Scientist: Our target is thiosulfate sulfurtransferase/rhodanese-like domain-containing protein 1, isoform X1, from Galeopterus variegatus.

Target sequence: MAAVPPVPLPLKALVPPPSAPTVSLPELRSLLASGRARLFDVRSREEAAAGTIPGALNIPVSELESALQMEPAAFKALYSAEKPEPEDENLVFFCQMGKRGFQATQLAQGLGYTGARNYTGAYREWFEKEG

Starting nanobody, numbered sequentially: QVQLQESGGGLVQAGGSLRLSCAKSGRIDNIALDGWFRQAPGKEREFVAAIIYREDMLNYADSVKGRFTILRDKGMNTAYLQMNSLEPEDTAVYYCAAIIMNSNSPTFYVFWGQGTQVTVSS

Computed backbone of the complex, before any changes:
Amino acid sequence: MAAVPPVPLPLKALVPPPSAPTVSLPELRSLLASGRARLFDVRSREEAAAGTIPGALNIPVSELESALQMEPAAFKALYSAEKPEPEDENLVFFCQMGKRGFQATQLAQGLGYTGARNYTGAYREWFEKEG
Amino acid sequence: QVQLQESGGGLVQAGGSLRLSCAKSGRIDNIALDGWFRQAPGKEREFVAAIIYREDMLNYADSVKGRFTILRDKGMNTAYLQMNSLEPEDTAVYYCAAIIMNSNSPTFYVFWGQGTQVTVSS
């Protein structure tokens, strides 16, 4: 009987990667004023129906991966909006408190949407300061 | 497996009407959308009309609003596209599709029909 030696973990696996690229509230205001960003509310449908950031498209984080992988015509049919293209800049994801927005940003970047960013202040900050 | 079969395509004069049918085989427990799409030669497939079930909403492409109507027969698992006031630019292969939610995970599956040709002559 021989013990299996431990396999050293790669340094990358021991330290999570840096947080997804972010957007602050002042930058978000500027992007909305210029029309240069697309906002994605990744909260539940019920949360978004109770109020969201103006112009945001609601895609609950639970369905985001499937949504970004579907054919553009099917996306448009389901969400009444154009599917974002992988090269699009300033694809801003947010949720209520920040966690789902971070998850959504990482997911989108993993699918090749390198312009995906997380609004870390989330809907809580937006509602407090803008609502 | 869900299979979709379109019928009702054909040749029609401008200003005429056609009704397309989409029969789905099998039981559909978690349907998110029934839809019609079209692809003209040299163009990408485009959305035409859909029933979005969880939002209880009908959705139409701007180019067909007021002329096309999507309908569903709940008892027969069949969706229809009523096309009125047809124009030559409506000429395309028309596809029905269903988007099904996986009951075990939050995953969508899109099933496409084989397509039916609609040709609108001047």

Colleague: Every structure and outcome here is a computed prediction, and no binding has been measured.

Scientist: The first trial makes M57I, T107A and F108Y in the binder. M57 has no steady contact and T107 grazes target S66, while F108, in CDR3, rests on E63, S66, M70 and L78 and hydrogen-bonds to S66 through its backbone. How would these changes affect engagement?

Colleague: Predicted engagement weakens sharply, and no reliable complex emerges. Tyrosine's hydroxyl may not suit the site around target M70 and L78, though three simultaneous changes leave the cause open. The starting design remains our template.

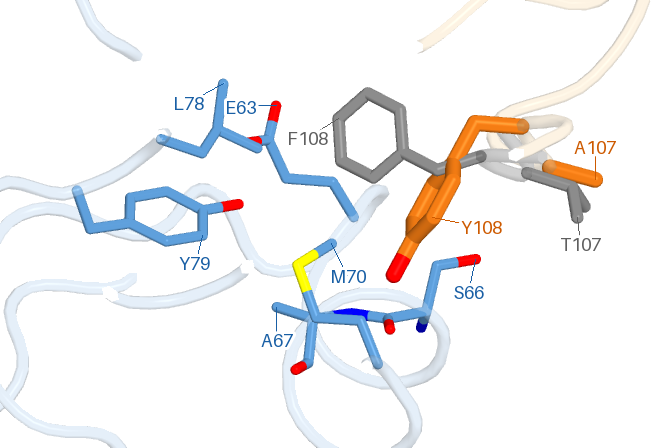
F108Y and T107A overlaid on the earlier pose near target S66, M70 and L78, with old side chains gray, new ones orange and target residues blue. Throughout, dashed lines are the polar contacts of just the one model drawn; the description keeps to bonds found in a majority of the models.

Scientist: In CDR2, A50 brushes target A77, I52 leans on L78, and E55 forms a salt bridge with target R45. Can A50Y, I52Y and E55V together be regarded as beneficial?

Colleague: No, they are predicted to be very detrimental, leaving the binding mode uncertain. Two large rings could crowd target A77 and L78, but no change is tested separately here.

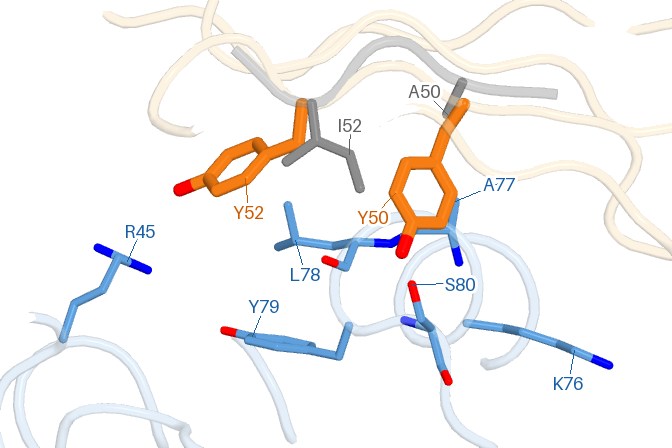
I52Y and A50Y overlaid on the earlier pose beside target A77 and L78.

Scientist: If the template acquires just A50G, at that light contact with target A77, which way would binding move?

Colleague: Far downward, most likely, as the model finds no convincing placement. So faint a contact hardly explains that. Glycine may loosen the strand supporting CDR2.

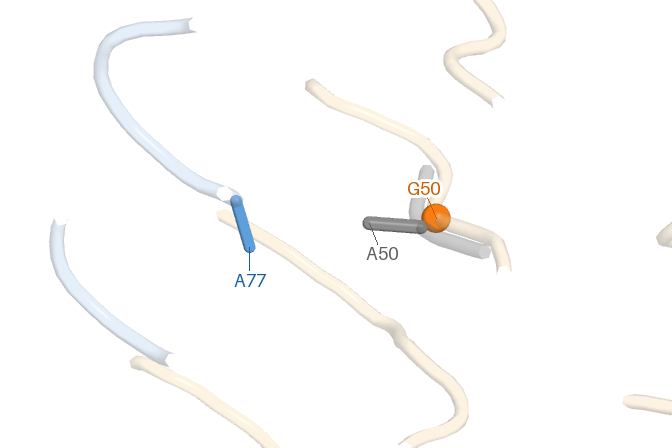
A50G beside target A77.

Scientist: Would E55R, at the salt bridge with target R45, improve our hit?

Colleague: Yes, a predicted improvement, and it becomes the template. The salt bridge goes, but R55 hydrogen-bonds to the backbone of target L78. Binder R54 also gains contact with L78, N59 bonds to the K76 backbone, and M101 meets E63. Arginine's reach may help the loop settle, outweighing the lost charge pair.

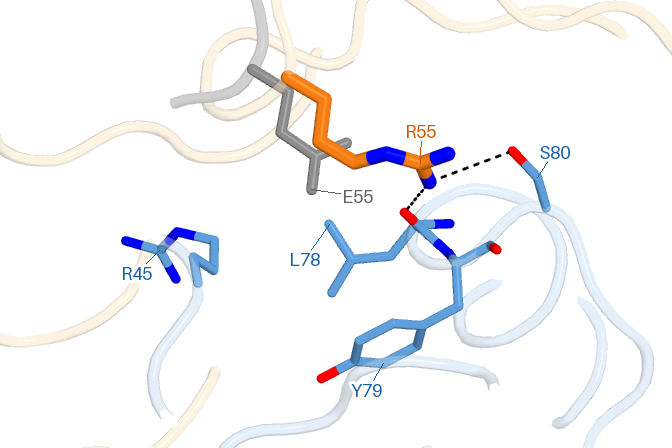
E55R among target R45, L78, Y79 and S80.

Scientist: I99, in CDR3, now only skims target A74 and L78. Tell me plainly whether I99V helps or harms.

Colleague: It harms predicted binding badly, and no dependable pose remains. The contacts offer little explanation, though isoleucine's extra carbon might support the packing of CDR3 itself.

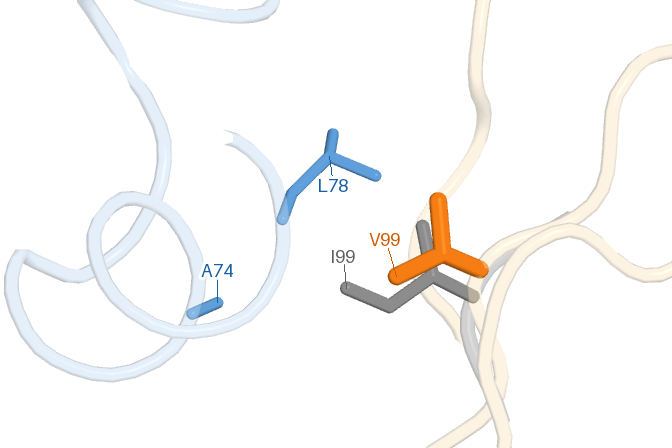
I99V near target A74 and L78.

Scientist: Binder R54 lies against target L78 and the similarly charged R45, and forms a salt bridge with E63. I99 skims A74 and L78, and F108 covers its patch, now including A67. Do R54F, I99E and F108R cost us anything?

Colleague: Yes, much predicted binding is lost, with no trustworthy complex. Putting two charges beside target L78 is plausibly costly, although their effects can't be separated from that of R54F.

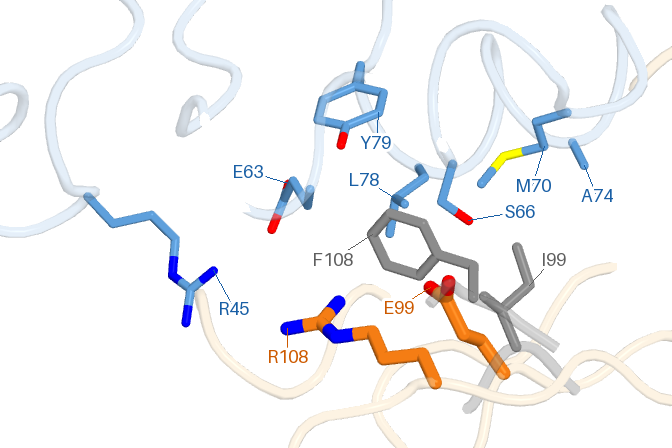
F108R and I99E overlaid on the earlier pose around target M70, A74 and L78.

Scientist: How would I52P, where isoleucine leans on target L78, change engagement?

Colleague: It greatly weakens modelled engagement, and the pose becomes unreliable. Proline probably covers L78 less well and may distort the start of CDR2.

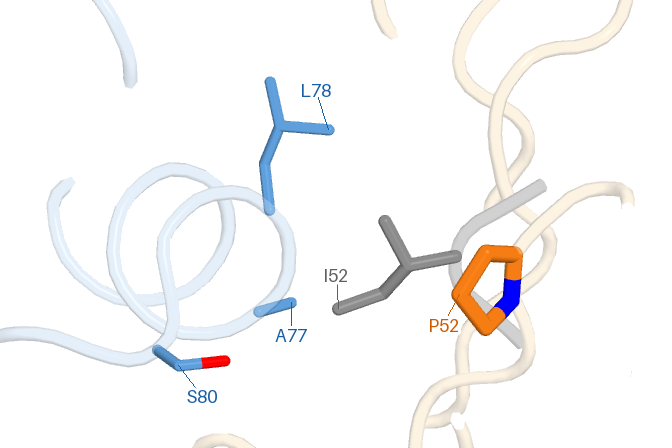
I52P overlaid on the earlier pose near target A77, L78 and S80.

Scientist: P106, in CDR3, sits against target S62. Can P106V be called beneficial?

Colleague: No, it is predicted to be inconsequential, so the template stays. V106 touches both S62 and E63, while binder M101 loses its contact with E63. One contact seems to replace another.

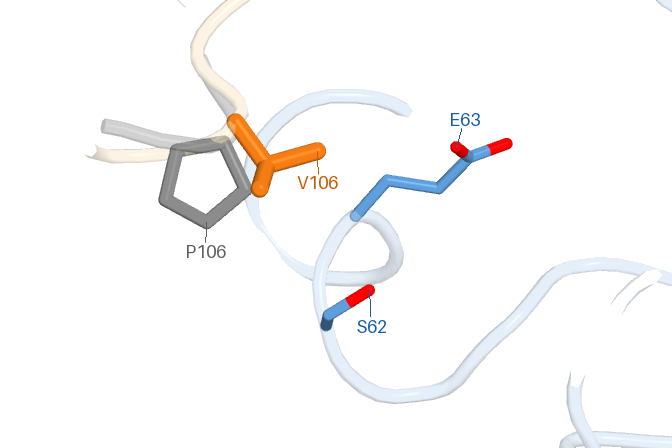
P106V beside target S62 and E63.

Scientist: Suppose the template acquires I99F, P106S and F108N. The old residues respectively skim target A74 and L78, touch S62, and cover the patch around M70. Where would binding go?

Colleague: Steeply downward in the prediction, with no settled placement. Asparagine would lack the ring's broad nonpolar face, and position 99 has already proved sensitive, so either could be responsible.

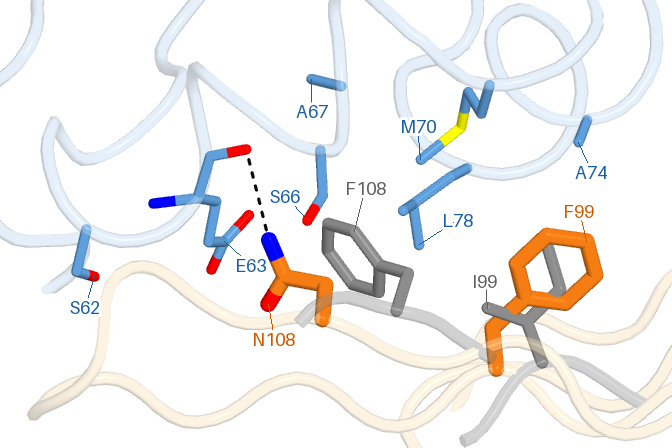
F108N and I99F near target S66, M70, A74 and L78.

Scientist: A32, in CDR1, grazes target L78, and R54 contacts R45, E63 and L78. N59 hydrogen-bonds to S80 and the backbone of K76 and A77. Would the A32S, R54P and N59G variant improve our hit?

Colleague: No, it is a major predicted setback, without a credible complex. Glycine can't make asparagine's side-chain hydrogen bonds, and proline may bend CDR2, but the individual effects are unknown.

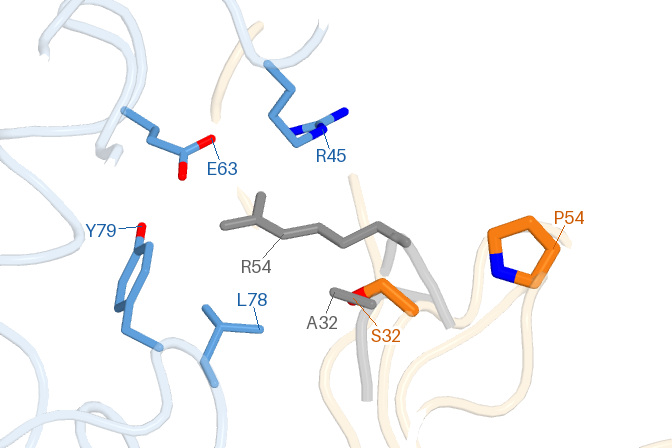
R54P and A32S overlaid on the earlier pose near target R45, E63 and L78.

Scientist: Does P106R, at the contact with target S62, help or harm?

Colleague: Neither, really, by the prediction, and we keep the template. R106 still rests on S62. With proline, valine and arginine performing alike, this position appears permissive.

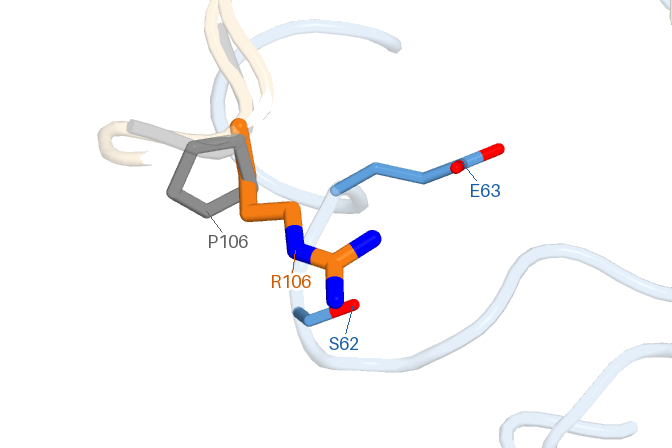
P106R beside target S62 and E63.

Scientist: R54 contacts target R45, E63 and L78, R55 bonds to the L78 backbone, and P106 touches S62. Do R54L, R55M and P106R cost us anything?

Colleague: No, predicted binding holds about level, and the template stands. L54 lies against target R45, and M55 against R45, L78 and Y79. R106 keeps S62 and takes over the salt bridge to E63, though it is near target R45's positive charge, and binder M101 loses E63. Nonpolar packing may compensate for the polar contacts CDR2 gives up.

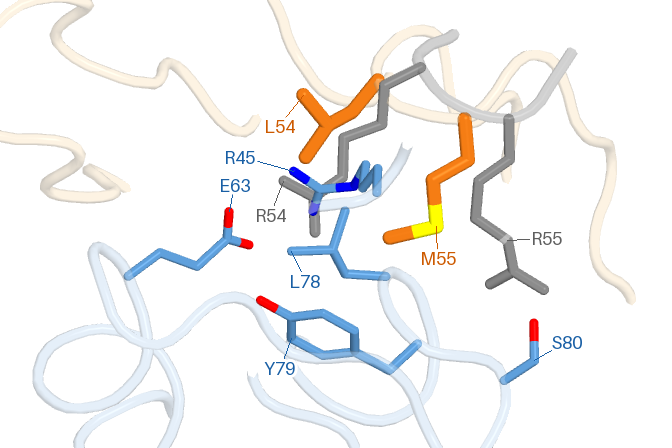
R54L and R55M among target R45, E63, L78 and Y79.

Scientist: F108 spans target E63, S66, A67, M70 and L78, with its backbone bonded to S66. What would F108A alone do to engagement?

Colleague: Predicted engagement falls drastically, and the model can't place the binder reliably. Alanine could still offer the backbone bond, so the ring's packing is probably what matters.

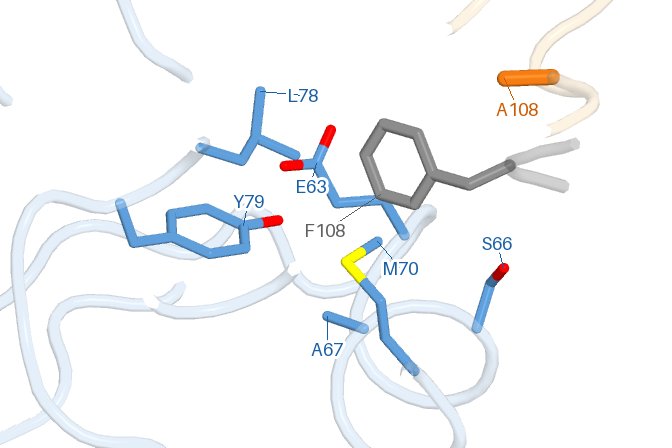
F108A overlaid on the earlier pose facing target S66, A67, M70 and L78.

Scientist: Is R55F beneficial, at the hydrogen bond to the backbone of target L78?

Colleague: No, it is strongly detrimental in the model, leaving no clear pose. Losing that bond is unlikely to be the whole reason, since methionine was tolerated alongside other changes. Glutamate, arginine and methionine are all flexible, whereas a rigid ring may not fit.

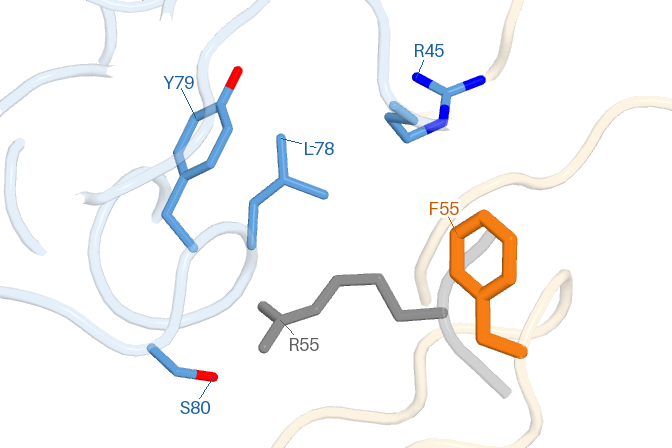
R55F overlaid on the earlier pose near target R45, L78, Y79 and S80.

Scientist: L33, in CDR1, nestles against target A77 and L78. Which way would L33V move binding?

Colleague: A long way down, most likely, with no convincing complex predicted. Valine is shorter and branches closer to the backbone, so it may fail to reach that nonpolar pair.

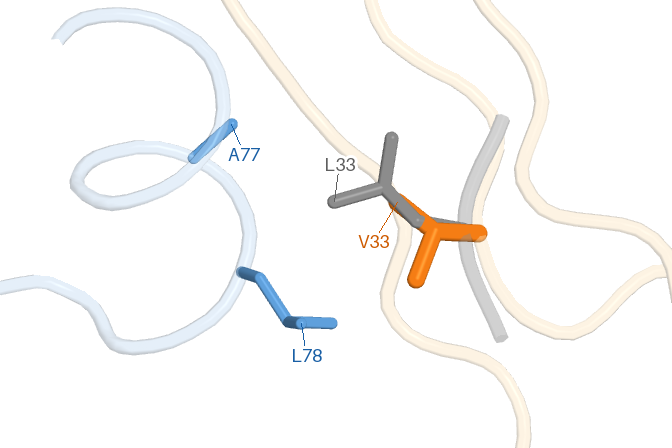
L33V overlaid on the earlier pose beside target A77 and L78.

Scientist: Take R54E, I99Q and F108S, where the old residues contact target R45 and E63, A74, and the M70 patch respectively, and all meet L78. Would that variant improve our hit?

Colleague: No, it is a severe predicted setback, and the binding mode is unresolved. Losing the ring could suffice, judging by F108A, and E54 might also repel target E63.

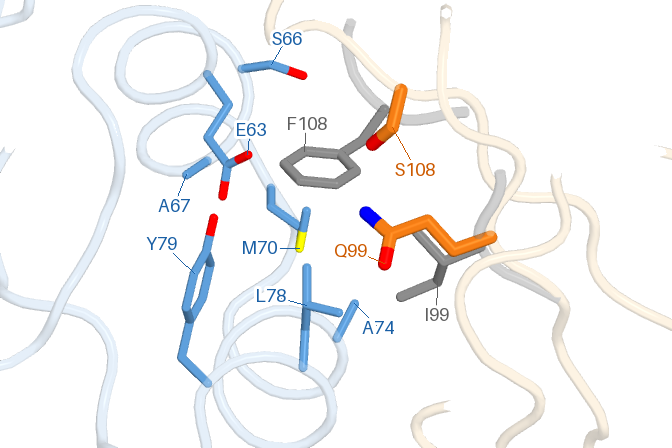
F108S and I99Q overlaid on the earlier pose around target M70, A74 and L78.

Scientist: R54 sits by target R45 and L78 and pairs with E63, M101 in CDR3 touches E63, and P106 touches S62. Do R54I, M101W and P106L help or harm?

Colleague: They help predicted binding greatly, giving a new template. I54 rests on target R45 and L78 and hydrogen-bonds to R45 through its backbone. W101 lies against E63, while L106 only brushes S62 and S66. Binder R55 gains packing against Y79, and N59 against S80. Removing a positive charge beside target R45 may help, but the variant containing L54 showed no gain, and none of these three changes can be credited alone.

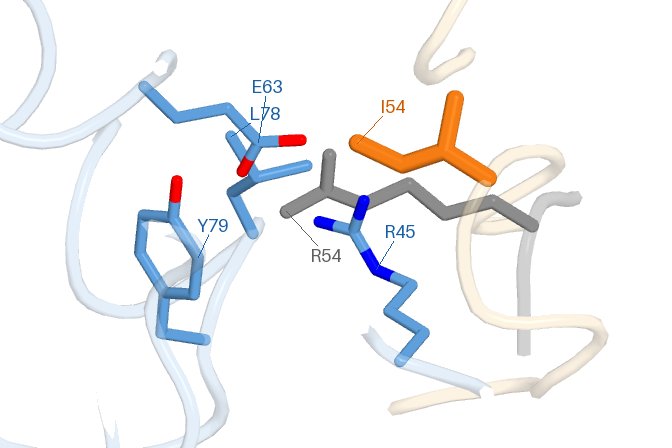
R54I among target R45, E63, L78 and Y79.

Scientist: Which design comes out best overall?

Colleague: That one, carrying E55R, R54I, M101W and P106L. It is predicted to bind far better than the starting design, with a confidently modelled interface.

Its sequence: QVQLQESGGGLVQAGGSLRLSCAKSGRIDNIALDGWFRQAPGKEREFVAAIIYIRDMLNYADSVKGRFTILRDKGMNTAYLQMNSLEPEDTAVYYCAAIIWNSNSLTFYVFWGQGTQVTVSS

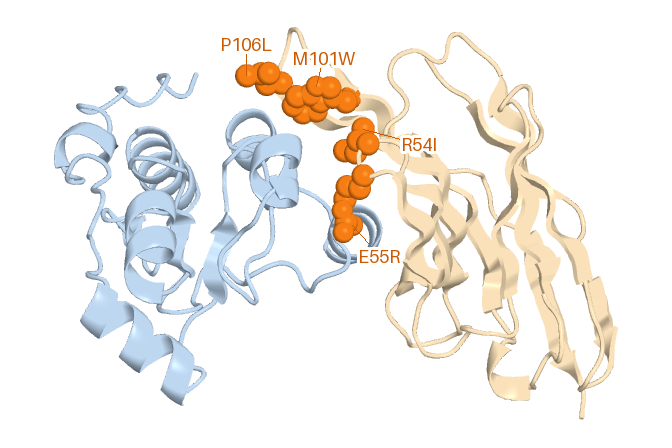
The whole final complex, with the target pale blue, the binder pale orange and side chains that differ from the start as orange spheres.

Scientist: So what does this target want from a binder?

Colleague: The predictions favor close nonpolar packing around its helical residues A77 and L78, supplied by binder L33, I52, I54 and F108, with the phenylalanine also covering target M70. In the framework, F37 and F47 meet A77, and binder R45 pairs with target E71, though these three were never varied.

Around that core, they favor a long, flexible side chain at binder position 55, with arginine bonding to target S80 and the L78 backbone, and they retain N59's hydrogen bonds to K76, A77 and S80. I54 beside target R45 and W101 against E63 are favored as part of a combination, while position 106 accepts varied side chains.

They disfavor shrinking binder L33 or F108, proline at 52 and phenylalanine at 55. They also argue against trimming A50 or I99, where even a light contact with the target goes with a large predicted loss from removing one carbon.